# Minibinder design against aspartate carbamoyltransferase

The target was the aspartate carbamoyltransferase catalytic subunit from Xanthomonas oryzae pv. oryzae.

Target sequence: MTTMQLDSDGRLRHLLTLEGVPRTTLLQLLDRAGQIRDAAVGRVGKRSVLAGTAVCTLFFEPSTRTRSSFHLAAQRLGADVLNFDASTSSTRKGETARDTLKNLEAMGVRGFVVRHPDDGAVKALAAAAGEGTALINAGDGRSAHPTQGLLDMLTLRQAKGTDFSKLKVVIVGDVKHSRVARSDLHALRTLGAGEIRVCGPASLLPDDGILEGCVVGQDFDAMLEGADALMMLRLQRERMEEGLVPSLEQYHTEYGLTRERLARAGHDAAVLHPGPINRGVEITDEVADGAQSCVLRQVANGVAVRMAVLETLLG

Starting binder: DRERIRRELHRAVRRYFRLNREERRIEERAERNGGSRRDREELRRIRRELERLQREISRLFQEWWRAR

Structure prediction before any mutation:
Amino acid sequence: MTTMQLDSDGRLRHLLTLEGVPRTTLLQLLDRAGQIRDAAVGRVGKRSVLAGTAVCTLFFEPSTRTRSSFHLAAQRLGADVLNFDASTSSTRKGETARDTLKNLEAMGVRGFVVRHPDDGAVKALAAAAGEGTALINAGDGRSAHPTQGLLDMLTLRQAKGTDFSKLKVVIVGDVKHSRVARSDLHALRTLGAGEIRVCGPASLLPDDGILEGCVVGQDFDAMLEGADALMMLRLQRERMEEGLVPSLEQYHTEYGLTRERLARAGHDAAVLHPGPINRGVEITDEVADGAQSCVLRQVANGVAVRMAVLETLLG
Amino acid sequence: DRERIRRELHRAVRRYFRLNREERRIEERAERNGGSRRDREELRRIRRELERLQREISRLFQEWWRAR
């Protein structure tokens, strides 16, 4: 059998991507994460759901923030957690990742949180995994970041309500190279978002069909009209070196979210950014730290979402 | 060789998990009784050893990958 996210009973076995995740499954994960957030009321209580279960964070690409969030989530569920950073290795071949997976499986690890620089690498690892093993994709290339997509949806639900059919969302920036944007697009479609707008320089907009059904454009000021939420993306320095963006200063002028631009969006528009933020580039300090910013809420929701996912896959 | 590294890795990982479980037992005991000085000192010792083992495990995997 091909390695699928769903087992023969239709239950989630792995979380590799939000593409093709049933609406009911997505809603169940969000509802559970919301319950975890509500029950904590400023702290998350101790749980023993994963007592006796070993989980490994297996990262071939560095990310202190995402690794720490998964570690905390697993720890709060009572799991034994091994962190493993392979990002400094000169060898990132699929064979090396598969060998690591199989060795740790033999040692009793049942859950793997995997980040990898190559598209599809986590799916390939899932294909090699044994029956009792669950993989969670913590980001692979430009392809997927499913728990980020989930936490962004929980954040939108909290800020704008559970009915997405009236929601106008703008995703702004380097969408072409963003696994976060791709995951958000899949989730927004599954949840029935009323209008999805995608904005950025032509050089940073994908042409592989992911934007079908979206309102696509390059004029950020035009895209702000009536927007209920703005999902800002990090601009990486490599874009200038590759000649895709002329300068950080020009990018900020054309696509930076300032207080003035935010005021032109819809009433009380929510501002999201998955982080890390290039302050003064895609978003100003004033907005990132302002009253409409959901950045800190996204961080807190990330732990709850990752707890819900770990509980669902391993509990 | 590669088989030697695998055996060392297995021993380190199993010890790591045993200490992880012991850490949890002490944390649960400390929570029940308000956290004695002995419990806090033992937790600090275990956590230092967990950090050492985590670094050792990472090094052993890198050696494993470099070996054929």
């Amino acid at each position: 059998m091909t390695t699928m996210q769903l087992d023969s009973d239709g239950r989630l076995r792995h979380l590799l991507t939000l593409e093709g995740v049933p609406r009911t499954t997505l809603l169940q994960l969000l509802d559970r994460a919301g319950q975890i957030r509500d029950a904590a009321v400023g702290r998350v209580g101790k749980r023993s759901v994963l007592a006796g279960t070993a989980v490994c964070t297996l990262f071939f690409e560095p990310s202190t923030r995402t690794r720490s969030s998964f570690h905390l989530a697993a720890q709060r569920l009572g799991a034994d957690v091994l962190n493993f950073d392979a990002s400094t290795s000169s060898t990132r071949k699929g064979e090396t990742a598969r060998d690591t997976l199989k060795n740790l499986e033999a040692m009793g690890v049942r859950g793997f949180v995997v980040r990898h620089p190559d598209d599809g690498a986590v799916k390939a690892l899932a294909a090699a995994a044994g029956e009792g093993t669950a993989l969670i994709n913590a980001g692979d290339g430009r392809s997927a970041h499913p728990t980020q997509g989930l936490l962004d949806m929980l954040t939108l639900r909290q800020a704008k309500g559970t009915d997405f059919s009236k929601l106008k969302v703008v995703i702004v920036g380097d969408v072409k190279h963003s696994r976060v944007a791709r995951s958000d697009l899949h989730a927004l479609r599954t949840l029935g978002a009323g209008e999805i707008r995608v904005c950025g320089p032509a050089s940073l907009l994908p042409d592989d069909g992911i934007l079908e059904g979206c309102v696509v454009g390059q004029d950020f000021d035009a895209m702000l009209e009536g927007a209920d939420a703005l999902m800002m993306l990090r601009l990486q320095r490599e874009r200038m070196e590759e000649g895709l963006v002329p300068s950080l200063e020009q990018y900020h002028t054309e696509y930076g979210l300032t207080r003035e631009r935010l005021a032109r969006a819809g009433h009380d528009a929510a501002v999201l950014h998955p982080g890390p933020i290039n302050r003064g580039v895609e978003i100003t300090d004033e907005v990132a730290d302002g009253a409409q910013s959901c950045v800190l809420r996204q961080v807190a929701n990330g732990v709850a979402v990752r707890m819900a996912v770990l509980e669902t896959l391993l509990g | 060789d590669r088989e030697r590294i695998r055996r060392e890795l297995h021993r380190a990982v199993r010890r790591y998990f045993r200490l992880n479980r012991e850490e949890r037992r002490i944390e649960e005991r400390a929570e029940r009784n308000g956290g004695s000085r002995r419990d806090r000192e033992e937790l600090r010792r275990i956590r230092r050893e967990l950090e050492r083992l985590q670094r050792e495990i990472s090094r052993l995997f890198q050696e494993w990958w470099r070996a054929r």

All structures and binding changes below were computed, and none was checked by measurement.

## Trial 1: R24->N

R24, in the binder's first helix, formed a salt bridge with target D80 and hydrogen bonds to the backbone of target G78 and A79. Carrying R24->N, the binder was predicted to bind about as well as the template, which was still the starting design. Asparagine only grazed the site, and the contacts did not explain why losing those bonds cost so little. The template was unchanged.

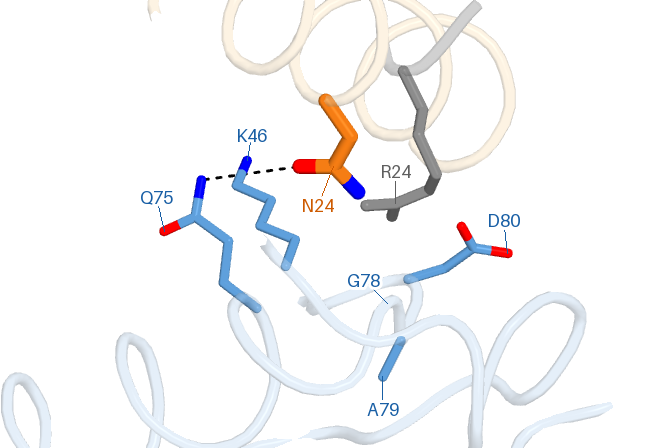
R24->N near target K46, Q75 and G78 to D80, with the old side chain gray, the new one orange and target residues blue. Only one of the repeated predictions is pictured each time, with dashes for its possible hydrogen bonds; the text goes by what most predictions agree on, which may be fewer bonds.

## Trial 2: E28->S

Binder E28, one turn further along, brushed target K46. The E28->S variant brought no predicted gain or loss and was set aside. Serine made no lasting contact, suggesting that this loose pairing of charges contributed little.

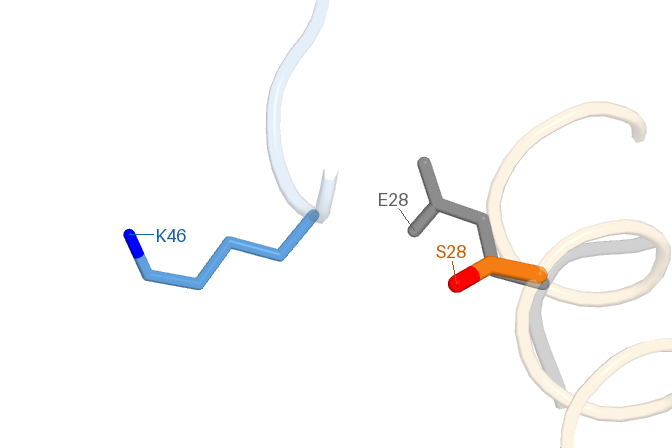
E28->S near target K46.

## Trial 3: I57->W

I57, in the binder's second helix, lightly touched target L82 and F84. With I57->W, predicted binding was far looser than the template's, and the mutation was dropped. No reliable binding mode emerged, possibly because the indole ring was too bulky to fit against the target strand.

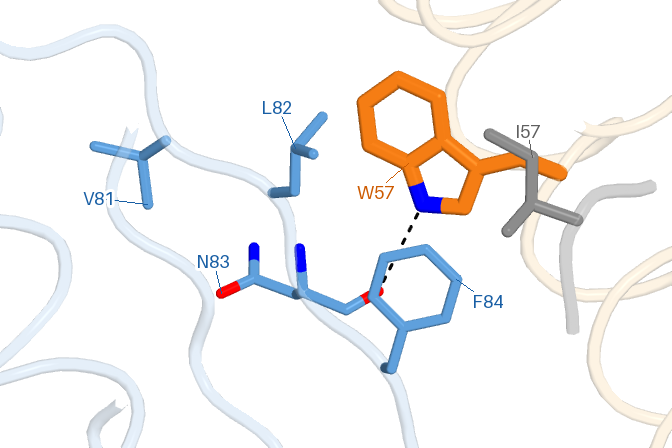
I57->W beside target V81 to F84.

## Trial 4: Q54->I

Binder Q54 lay against target N83 and hydrogen-bonded to its backbone. After Q54->I, predicted affinity was much lower, so Q54 stayed. The variant could not be placed with confidence. Isoleucine has no polar side-chain atoms and may have left the backbone of the strand without a partner.

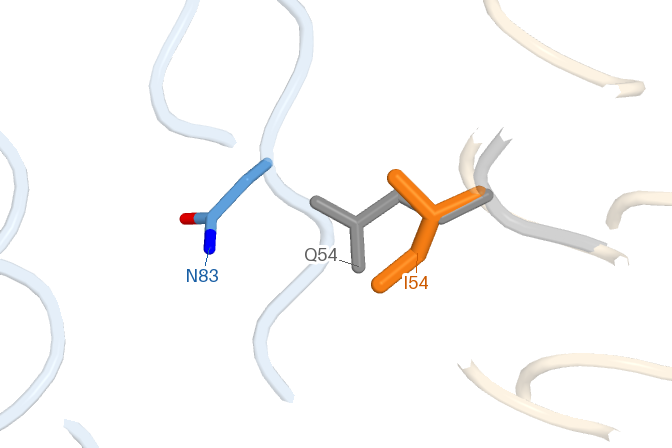
Q54->I near target N83, with the variant laid onto the earlier design's pose.

## Trial 5: L9->I/Y16->F/F61->E

Binder L9 rested on target M107, Y16 on target L82, and F61 on target F84, T100 and L104. With L9->I/Y16->F/F61->E, affinity was expected to fall sharply, and the set was rejected. The complex had no dependable arrangement. A charge replacing an aromatic ring in a hydrophobic patch made F61->E the main suspect, but it was never tested alone.

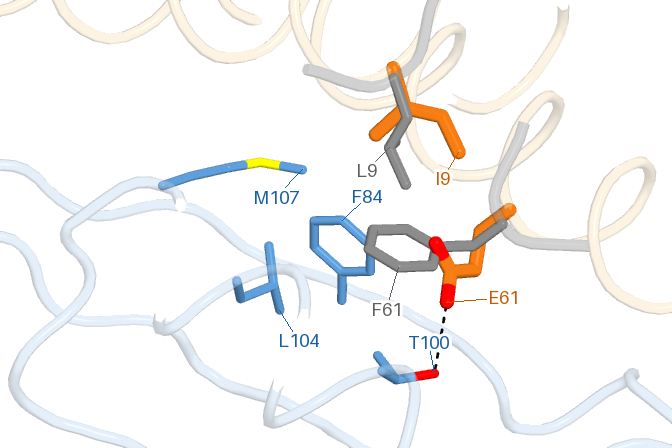
F61->E and L9->I with target F84, T100, L104 and M107.

## Trial 6: W64->L

W64, late in the binder's second helix, skimmed target D99 and N103. The computed verdict on W64->L was stabilizing for binding, and the variant became the template. Leucine touched the same residues just as lightly, so contacts did not account for the gain. It may have supported the helix with less bulk to accommodate.

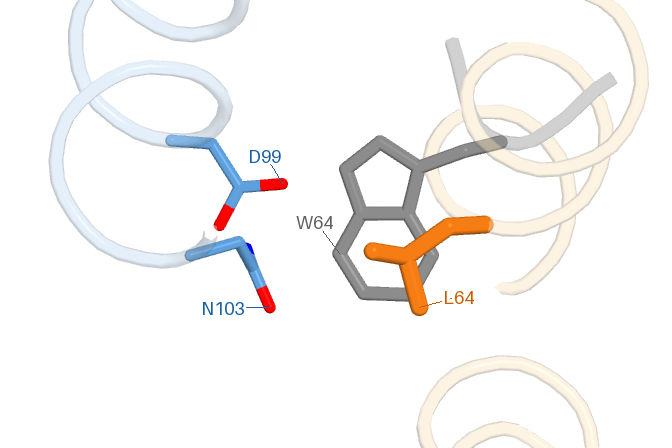
W64->L near target D99 and N103.

## Trial 7: F17->L

F17, in the binder's first helix, sat against target A54, D80, V81, L82 and V109. Carrying F17->L, the binder formed a stronger predicted interaction than the template and replaced it. Leucine retained only A54 and D80. However, binder V13, N20 and I57 gained packing against target L104, V81 and F84 respectively, while binder W65 lost target T91. The smaller side chain probably let both helices settle more snugly.

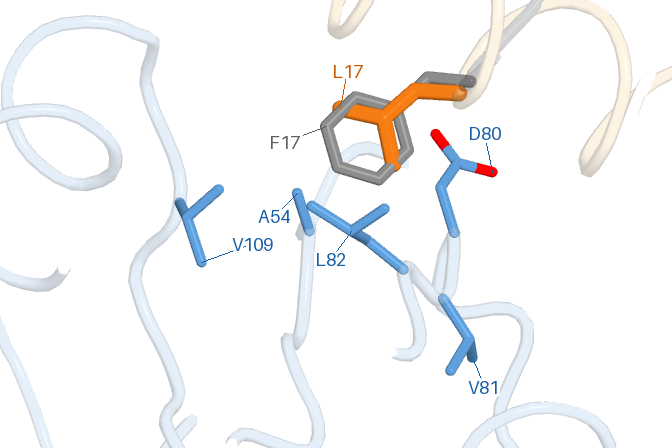
F17->L with target A54, D80, V81, L82 and V109.

## Trial 8: L17->M/R24->K/R68->E

Binder L17 contacted target A54 and D80, R24 bonded to target G78, A79 and D80, and the terminal R68 formed a salt bridge with target E95. The L17->M/R24->K/R68->E variant was predicted to bind far worse and was dropped.

Methionine kept leucine's contacts, lysine lost arginine's bonds, and E68 put a negative charge near target D99. The hydrogen bond from binder R6 to target N103 also disappeared, as did binder N20's packing on target V81. Since R24->N had been tolerated, repulsion at position 68 was a plausible cause, though not an isolated one.

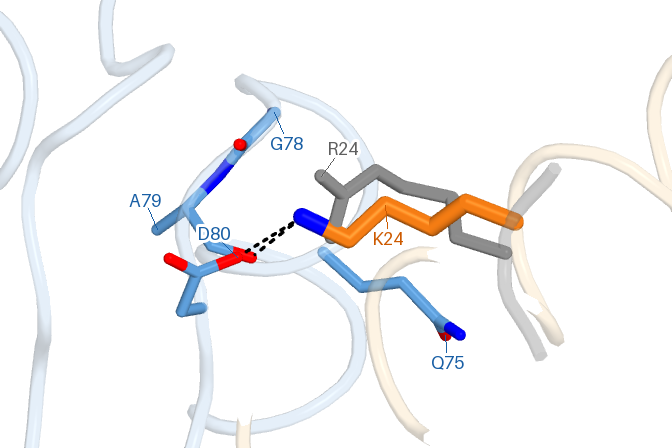
R24->K near target Q75, G78, A79 and D80.

## Trial 9: N20->S

N20, in the binder's first helix, lay against target V81 and hydrogen-bonded to its backbone. With N20->S, predicted binding was looser than the template's, and N20 was retained. Serine preserved the hydrogen bond but lost the packing, which may have mattered in this template.

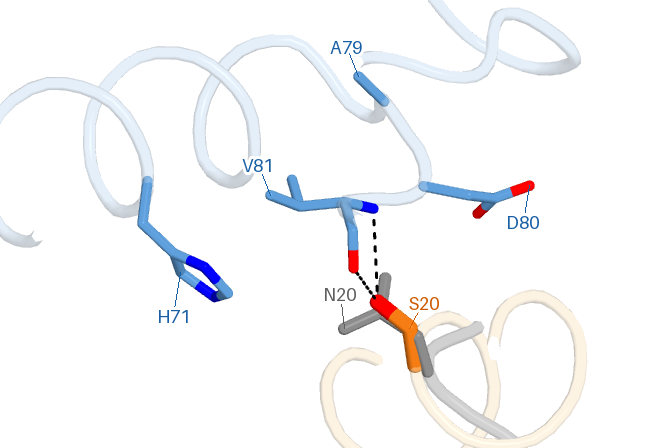
N20->S near target H71, A79, D80 and V81.

## Trial 10: L64->G

Binder L64 made only glancing contact with target D99 and N103. After L64->G, computed affinity was far lower, so leucine stayed. No convincing complex was obtained. Glycine favors helices poorly, and the damage may have been to the binder's own structure.

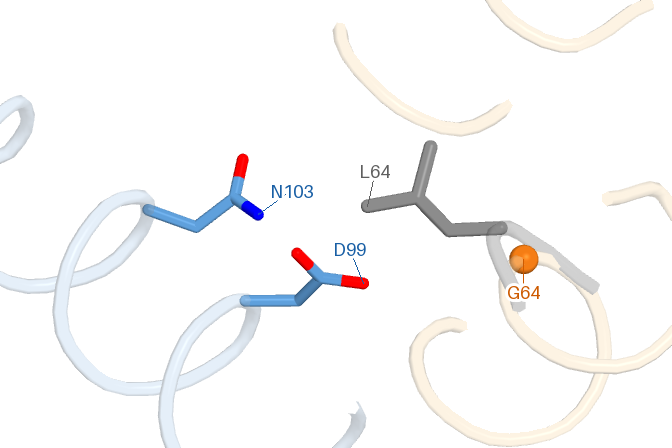
L64->G near target D99 and N103.

## Trial 11: Y16->V/Q54->E/S58->V

Binder Y16 leaned on target L82, Q54 hydrogen-bonded to the backbone of target N83, and S58 grazed target F84 and D85. With Y16->V/Q54->E/S58->V, affinity was expected to increase, and all three entered the template.

V16 still met L82, E54 kept the backbone bond and packed against N83, and V58 added a hydrophobic contact with F84. Binder N20 gained packing on target D80, while binder V13, R21 and W65 lost packing on target L104, D80 and S89 respectively. Better coverage of F84 may have helped, but no single mutation could be credited.

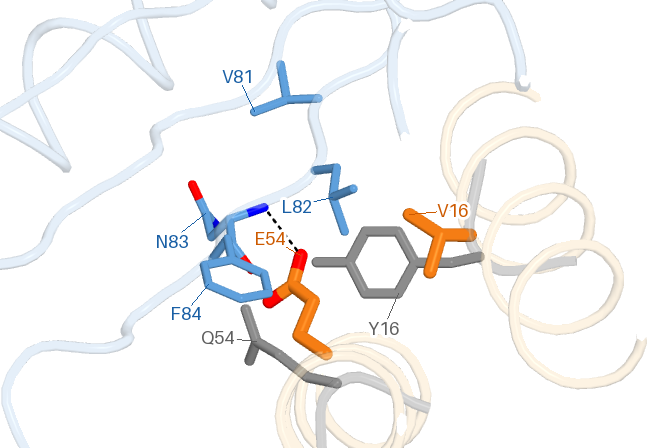
Q54->E and Y16->V along target V81 to F84.

## Trial 12: W65->L

W65, near the end of the binder's second helix, rested on target T96. The computed verdict on W65->L was destabilizing for binding, and tryptophan was kept. Leucine only brushed T96 and D99, and binder R6 lost its hydrogen bond to target N103. Unlike position 64, this position seemed to need the large ring to reach the target.

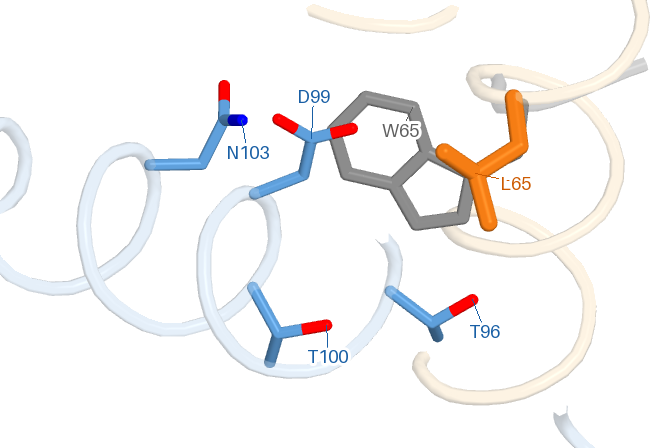
W65->L near target T96, D99, T100 and N103.

## Trial 13: V16->Y/N20->W/E31->Q

Binder V16 contacted target L82, N20 fitted against target D80 and V81 with a backbone hydrogen bond, and E31 formed a salt bridge with target R43. Carrying V16->Y/N20->W/E31->Q, the binder had a much weaker predicted interaction than the template, which was kept. Its placement was uncertain. Tyrosine had been accommodated earlier, so crowding by W20 or loss of the E31 charge seemed likelier causes, though the effects could not be separated.

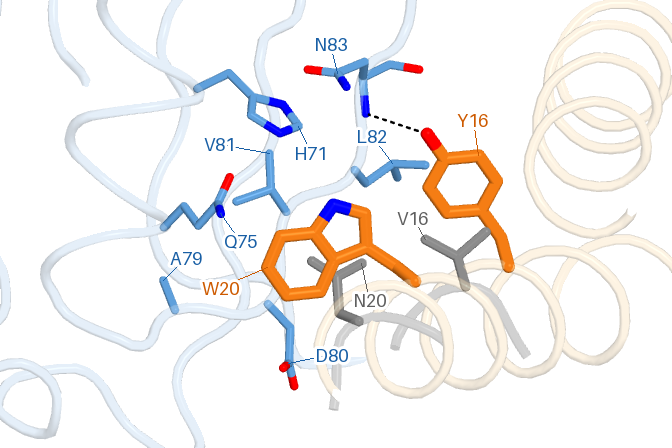
N20->W and V16->Y near target H71, Q75 and A79 to N83.

## Trial 14: D1->N/H10->A/N20->S

Binder D1 had no persistent target contact, H10 lay on target M107, and N20 met target D80 and V81. The D1->N/H10->A/N20->S variant showed no predicted gain or loss and was not adopted. N1 stayed unengaged, A10 still reached M107, and S20 kept the D80 packing and the V81 backbone bond. Binder R24 gained packing on target Q75. The smaller residues apparently preserved enough of the interface.

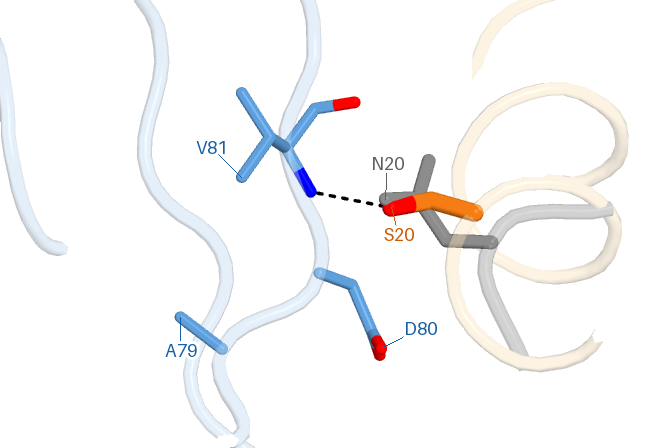
N20->S near target A79, D80 and V81.

## Trial 15: H10->A

H10, the binder's first-helix contact with target M107, was mutated alone. With H10->A, predicted binding was on par with the template, which stayed as it was. Alanine maintained the contact, suggesting that the imidazole ring was dispensable.

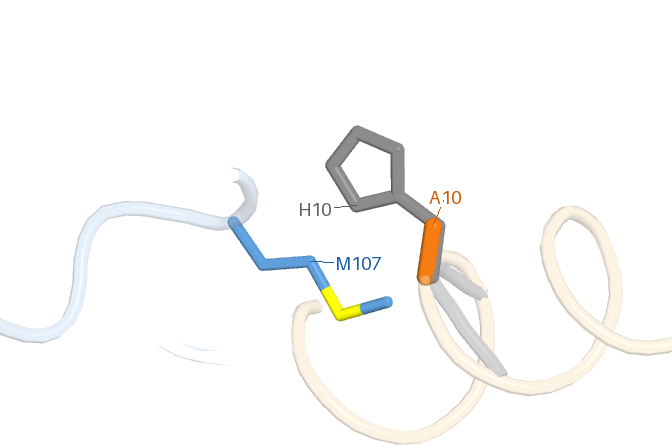
H10->A beside target M107.

## Trial 16: H10->A/E28->N/R32->E

Binder H10 touched target M107, while E28 and R32 had no stable target partners. After H10->A/E28->N/R32->E, predicted affinity was about the same, and the set was not carried forward. A10 kept M107, E32 remained unengaged, and N28 hydrogen-bonded to target K46. That peripheral bond probably offered little over hydrogen bonding to water.

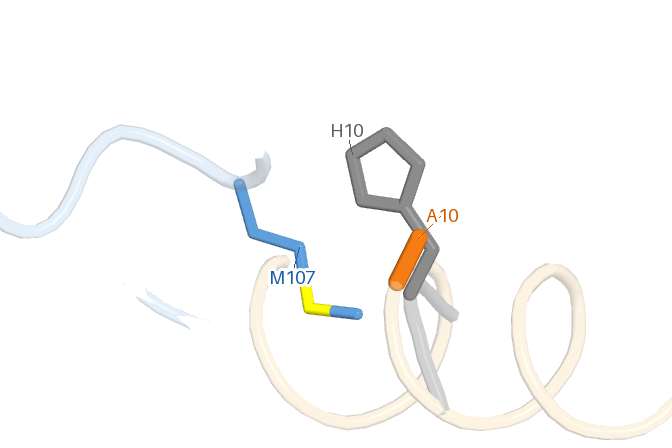
H10->A next to target M107.

## Trial 17: N20->S

Binder N20 now packed against target D80 as well as V81, whose backbone it still bonded. With N20->S alone, affinity was expected to stay about level, and the template was unchanged. Serine kept the hydrogen bond and the D80 contact, and binder R21 regained packing on D80. These contacts may have offset the loss of V81 packing that had seemed costly in trial 9.

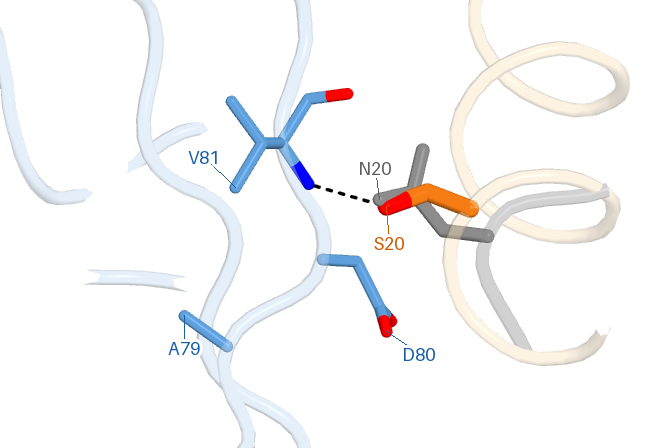
N20->S beside target A79, D80 and V81.

## The final design

The best design was the template from trial 11, carrying Y16->V/F17->L/Q54->E/S58->V/W64->L. It was predicted to bind far better than the starting binder, with a confidently modelled interface.

Final sequence: DRERIRRELHRAVRRVLRLNREERRIEERAERNGGSRRDREELRRIRRELERLEREIVRLFQELWRAR

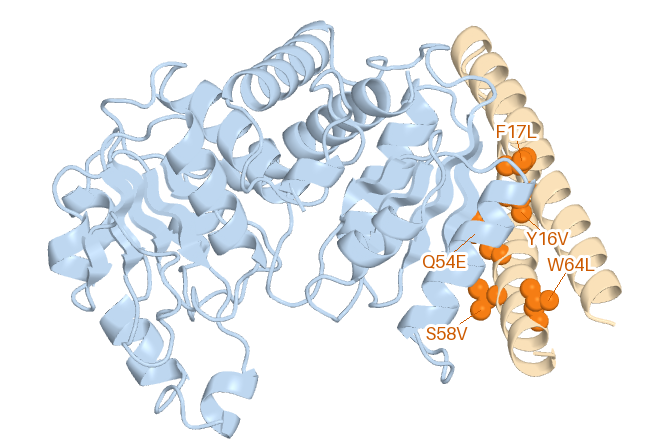
The whole final complex, with the target pale blue, the binder pale orange and side chains that differ from the start as orange spheres.

## What the target wanted from a binder

The predictions favored hydrophobic coverage of the target's strand and neighboring helix. Binder I57, V58 and F61 surrounded target F84, with F61 also reaching T100 and L104, and the large ring of W65 covered target T96. On the first helix, binder L9 and V13 met target M107, V16 met L82, and L17 met A54. Leucine was preferred to aromatic residues at binder positions 17 and 64.

Along the strand, the predictions favored polar side chains able to bond to the backbone: glutamate or glutamine at binder position 54 for target N83, and asparagine at position 20 for target V81, where serine was tolerated only in the later template. Around the rim, binder R21 and R24 paired with target D80, E31 with R43, and R68 with D99, although R24 could become asparagine in the starting design. Binder positions 10 and 28 were permissive.

The predictions argued against tryptophan at binder position 57, isoleucine at 54, glycine at 64 and leucine at 65. Less certainly, because these came only in combinations, they disfavored tryptophan at 20 and negative charge at 61 or 68.